# Side-chain replacements in a minibinder against a Chloroflexota protein

The target is a pyridoxamine 5'-phosphate oxidase N-terminal domain-containing protein from Chloroflexota.

Target sequence: MQMNPLPKEKLKDINDFLQQPLIARMATADMNGQPHVVPVWFGWDGETLWISSYSNTRKVIELEKNPKISVVIDEAKDNGENKGVIFEGVVELIREPRSFLHDQFVWIYTRYLGSDGILAAEPQSWIEDPHNLLIKLIPAKVISLYF

Starting binder sequence: SEAEIAERLAEAFYASPSIPEAIREIRRIFREAGEAGYRLGRPDETDEQLATKAKFYQKLGPRTALVAVHQMYF

Every structure and outcome here comes from prediction, and no affinity has been measured.

## Helix 3 and the amino terminus

With p.Phe56Asn, the binder's predicted hold on the target is essentially unchanged. In binder helix 3, Phe56 lies against target Leu113, Ala120, Glu122, Pro123 and Trp126. Asparagine keeps only Glu122, now with a hydrogen bond, and binder Lys53 loses its salt bridge to that residue. New contacts, including binder Leu60 against target Trp126, may compensate. The starting design remains the running best.

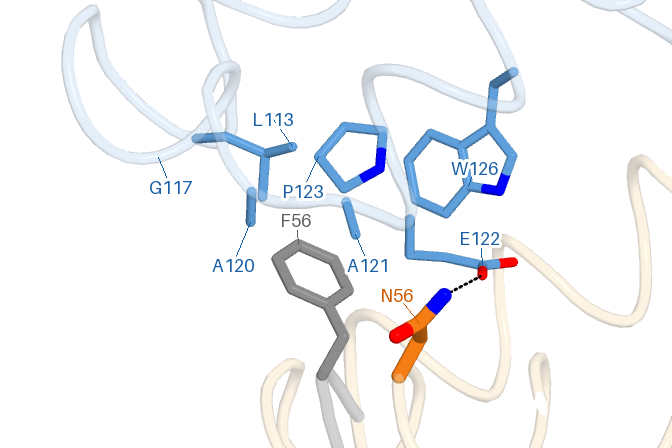
The p.Phe56Asn site near target Leu113, Glu122 and Trp126, with the old side chain gray, the new one orange and target residues blue. Only one of the repeated predictions is pictured each time, with dashes for its possible hydrogen bonds; the text goes by what most predictions agree on, which may be fewer bonds.

Engineered into the running best, p.Glu2Leu is predicted to preserve binding. Glu2, in helix 1, forms a salt bridge with target Arg58, which leucine only grazes. That ion pair seems dispensable, but with no gain, Glu2 stays.

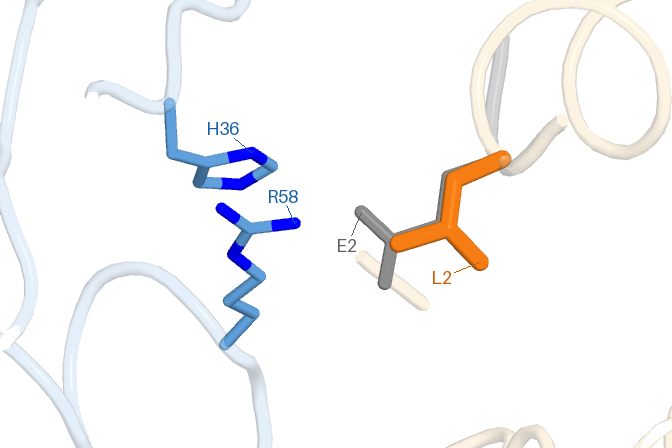
The p.Glu2Leu site with target His36 and Arg58.

## Helix 4 and the target's strands

From what the model says, p.Gln71His likely enhances binding. In helix 4, Gln71 hydrogen-bonds to target Ser52 and Lys59 and pairs backbone to backbone with Tyr54. Histidine gives up the Lys59 bond, adds bonds to target Tyr109 and Asn132, and nestles against Ser52, Ser53, Tyr54 and Trp126. A ring that both fills space and hydrogen-bonds plausibly suits this partly polar site. This design becomes the running best.

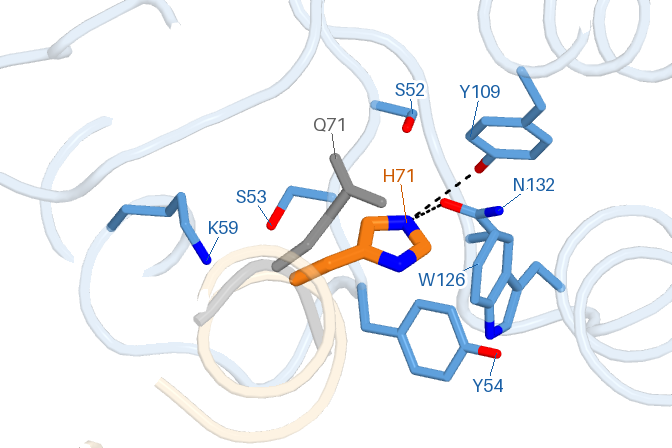
The p.Gln71His site among target Ser52, Tyr54, Tyr109, Trp126 and Asn132.

Next door, p.His70Tyr seems to hurt predicted binding. Both rings rest on target Val38 and Pro39, and the backbone bond to target Lys59 survives. The contacts do not explain the loss, and His70 is kept.

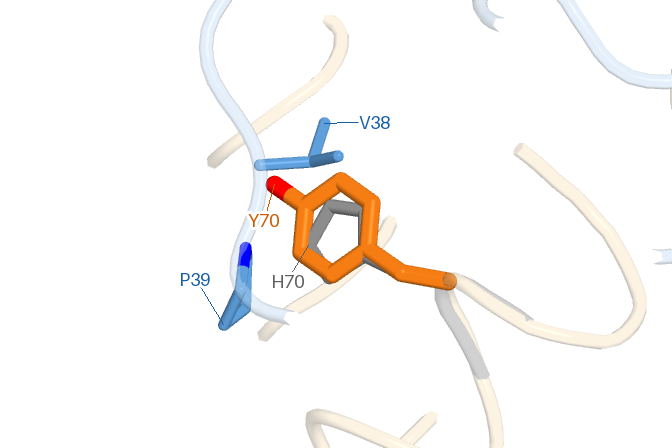
The p.His70Tyr site beside target Val38 and Pro39.

The p.Ala68Asp replacement is worth a look, because it impairs modelled binding. Ala68 of helix 4 just brushes target Trp126. Aspartate makes fuller contact but brings a negative charge near target Glu122, and binder Tyr57 loses touch with both residues. Repulsion is a likely cause, so alanine stays.

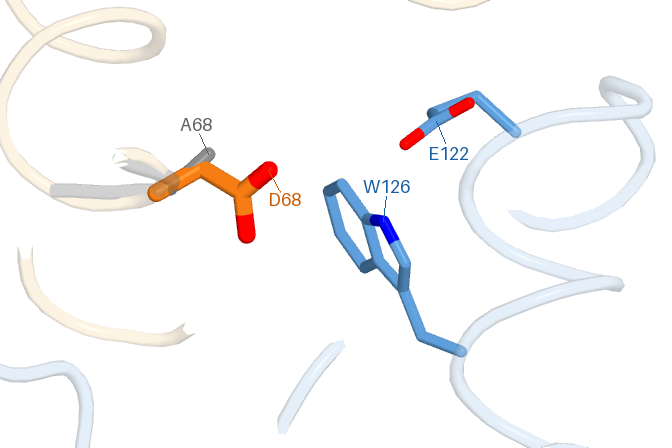
The p.Ala68Asp site with target Glu122 and Trp126.

## Helix 3 against target Glu122 and Trp126

The p.Phe56Tyr change hurts binding in the prediction. Tyrosine retains target Ala120, Glu122, Pro123 and Trp126 but loses Leu113. Its hydroxyl finds no hydrogen bond on the target and may nudge the ring out of place. Phe56 is retained.

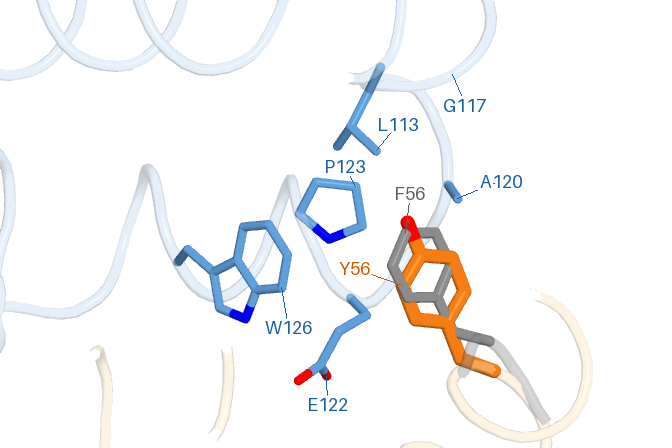
The p.Phe56Tyr site among target Leu113, Ala120, Glu122, Pro123 and Trp126.

With p.Tyr57Thr, the binder's computed grip loosens. In the running best, Tyr57 hydrogen-bonds to target Glu122 and leans on both it and Trp126. Threonine also has a hydroxyl but is presumably too short, since it makes no consistent contact. Binder His71 also loses a bond to target Ser52. Tyr57 stays.

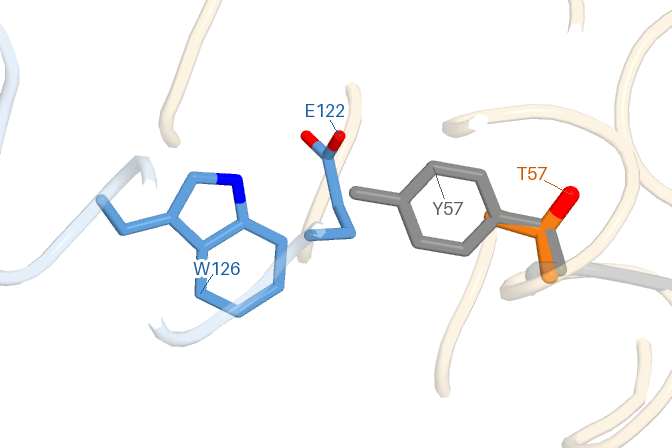
The p.Tyr57Thr site with target Glu122 and Trp126.

Introduced into the running best, p.Phe56Leu greatly loosens predicted binding and is dropped. The model cannot place this binder reliably, so there are no new contacts to read. Leucine may fit the surface from target Leu113 to Trp126 less well than a flat ring. Yet asparagine is tolerated and tyrosine is not, so neither hydrophobicity nor aromaticity alone explains this position.

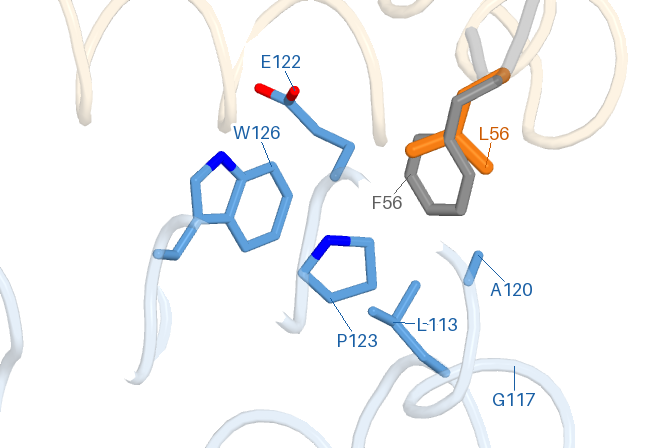
The p.Phe56Leu site with target Leu113, Ala120, Glu122, Pro123 and Trp126.

According to the model, p.Lys53Asp likely diminishes binding severely. Lys53, in helix 3, lies along target Glu122 and forms a salt bridge with it. Aspartate yields no trustworthy arrangement of the complex, plausibly because it turns attraction into repulsion. It is set aside.

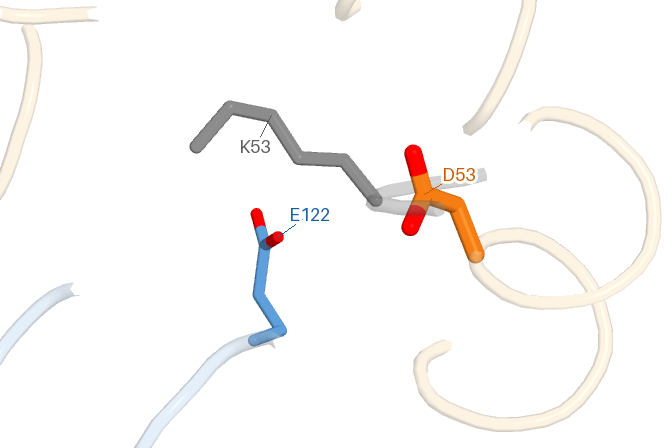
The p.Lys53Asp site with target Glu122.

At the same position, p.Lys53Asn seems to hurt predicted binding badly. Asparagine still touches and hydrogen-bonds to target Glu122, but the salt bridge is gone, as is another between binder Arg42 and target Asp129. Avoiding repulsion is apparently not enough, and lysine's charge or reach seems to matter in this setting. Lys53 is kept.

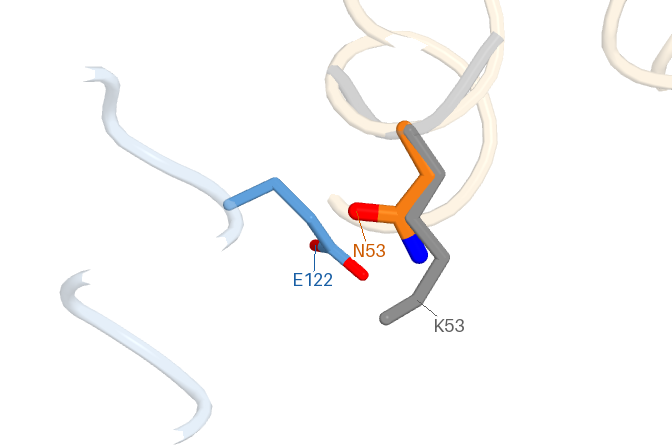
The p.Lys53Asn site with target Glu122.

## Helices 3 and 4 near target Leu113, Trp41 and Ile23

The p.Leu60Gln replacement merits a look, because it improves modelled binding. Leu60 of helix 3 only skims target Leu113, whereas glutamine settles against it. Binder Ala68 also regains target Trp126, while binder Arg42 leaves target Tyr54. The longer, unbranched side chain may simply fit better, as it makes no hydrogen bond to the target. This design, carrying His71 and Gln60, becomes the running best.

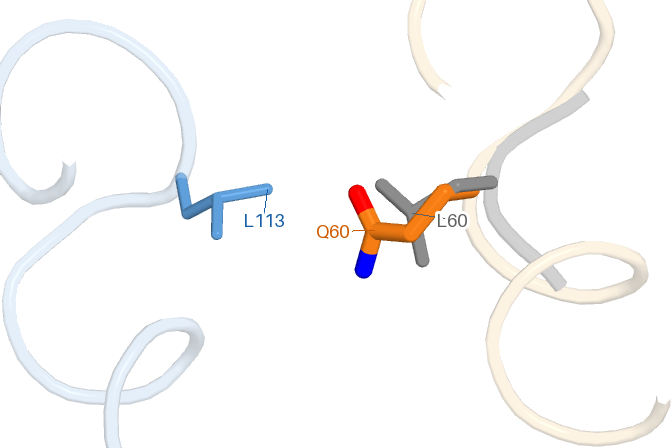
The p.Leu60Gln site beside target Leu113.

The p.Thr64Asn change is very harmful to predicted binding. Thr64 of helix 4 sits against target Trp41, and so does asparagine. Elsewhere, binder Arg42 loses a hydrogen bond to target His131. Threonine's methyl group may suit the indole better than an amide does, but the contacts hardly explain so large a loss. Thr64 stays.

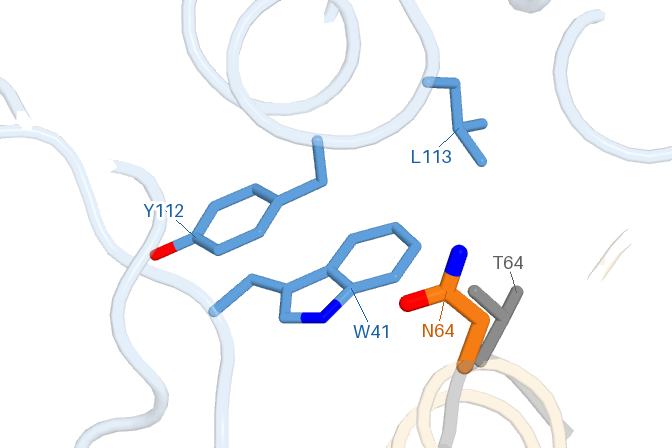
The p.Thr64Asn site near target Trp41, Tyr112 and Leu113.

With p.Arg63Glu, the expected hold on the target stays about the same. Either side chain, projecting from helix 4, touches target Ile23. That contact probably uses the aliphatic stem, leaving the charge unimportant. The running best keeps Arg63.

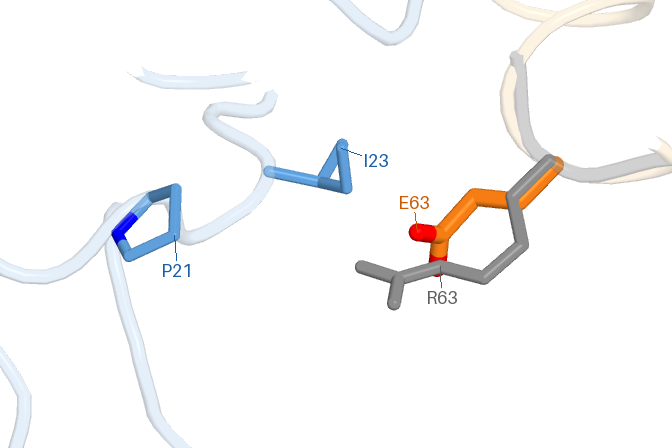
The p.Arg63Glu site with target Pro21 and Ile23.

## Helix 4 and the loop at position 16

Built into the running best, the reversion p.His71Gln preserves computed binding. With Gln60 present, glutamine at 71 hydrogen-bonds to target Tyr109 as well as Ser52 and keeps the backbone pairing with Tyr54. Histidine here no longer reaches target Asn132 or Trp126. Its earlier advantage therefore seems to depend on context, and reaching Tyr109 may matter more than having a ring. His71 is carried forward.

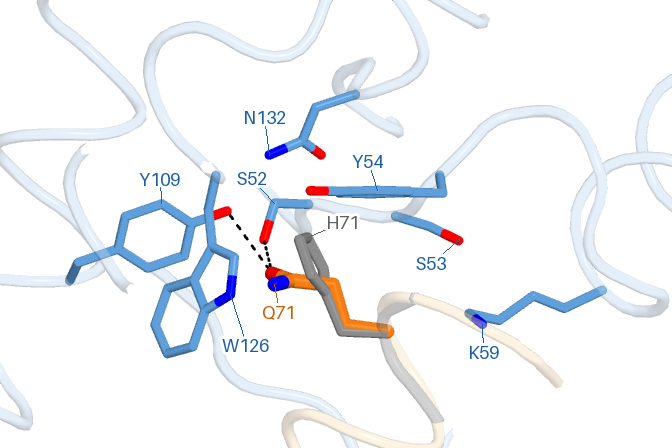
The p.His71Gln site among target Ser52, Ser53, Tyr54 and Tyr109.

From the model's results, p.Thr64Leu likely diminishes binding. Leucine keeps target Trp41 and adds Leu113, but binder Tyr57 and Ala68 both lose target Trp126, and the bond from binder Arg42 to target His131 goes. The extra bulk may shift the helices. Together with the asparagine result, this suggests a preference for threonine's compact, branched shape, and Thr64 remains.

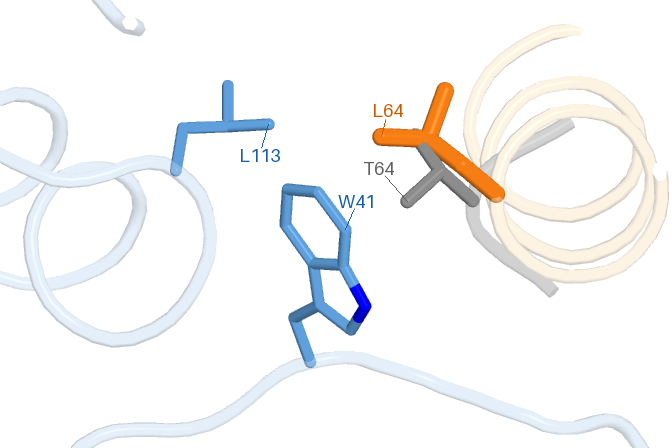
The p.Thr64Leu site with target Trp41 and Leu113.

The p.Ser16Gly replacement seems not to matter for predicted binding. Neither residue in this binder loop makes lasting contact with the target. Binder Arg42 again loses target His131, so that bond alone is unlikely to explain the losses at position 64. Ser16 is retained.

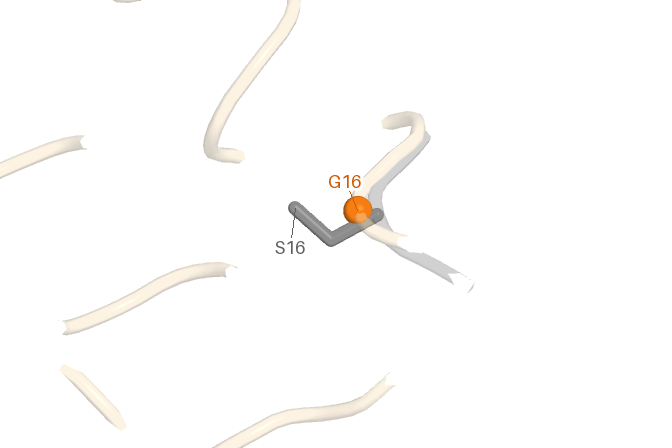
The p.Ser16Gly site, with no target residue close enough to be drawn.

## The whole interface

The best design overall carries p.Gln71His and p.Leu60Gln. It is predicted to bind far better than the starting design, with a confidently modelled interface.

Final binder sequence: SEAEIAERLAEAFYASPSIPEAIREIRRIFREAGEAGYRLGRPDETDEQLATKAKFYQKQGPRTALVAVHHMYF

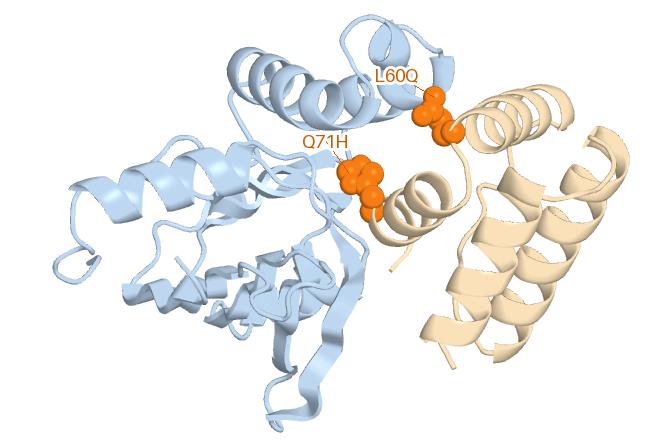
The final complex, with the target pale blue, the binder pale orange and side chains that differ from the start as orange spheres.

The predictions favor a binder that engages this target through helices 3 and 4. Helix 3 does best with the long, positive Lys53 and the hydrogen-bonding ring of Tyr57, both at target Glu122. Phe56 covers the surface from target Leu113 to Trp126, although asparagine can stand in for it, and glutamine at 60 meets Leu113 better than leucine does.

On helix 4, the models prefer compact threonine at 64 against target Trp41, small, uncharged alanine at 68, and histidine over tyrosine at 70. Position 71 wants a polar side chain that reaches target Ser52 and Tyr109, which histidine or glutamine can do once Gln60 is present. Binder Val67, against target Ile23 and Pro39 to Trp41, and Phe74, bonded through its backbone to target His36, Arg58 and Lys59, also contribute contacts but are untested. Binder positions 2, 16 and 63 tolerate the replacements tried.

The predictions argue against acidic side chains near target Glu122, shortening binder Lys53 or Tyr57, leucine or tyrosine at 56, and asparagine or leucine at 64.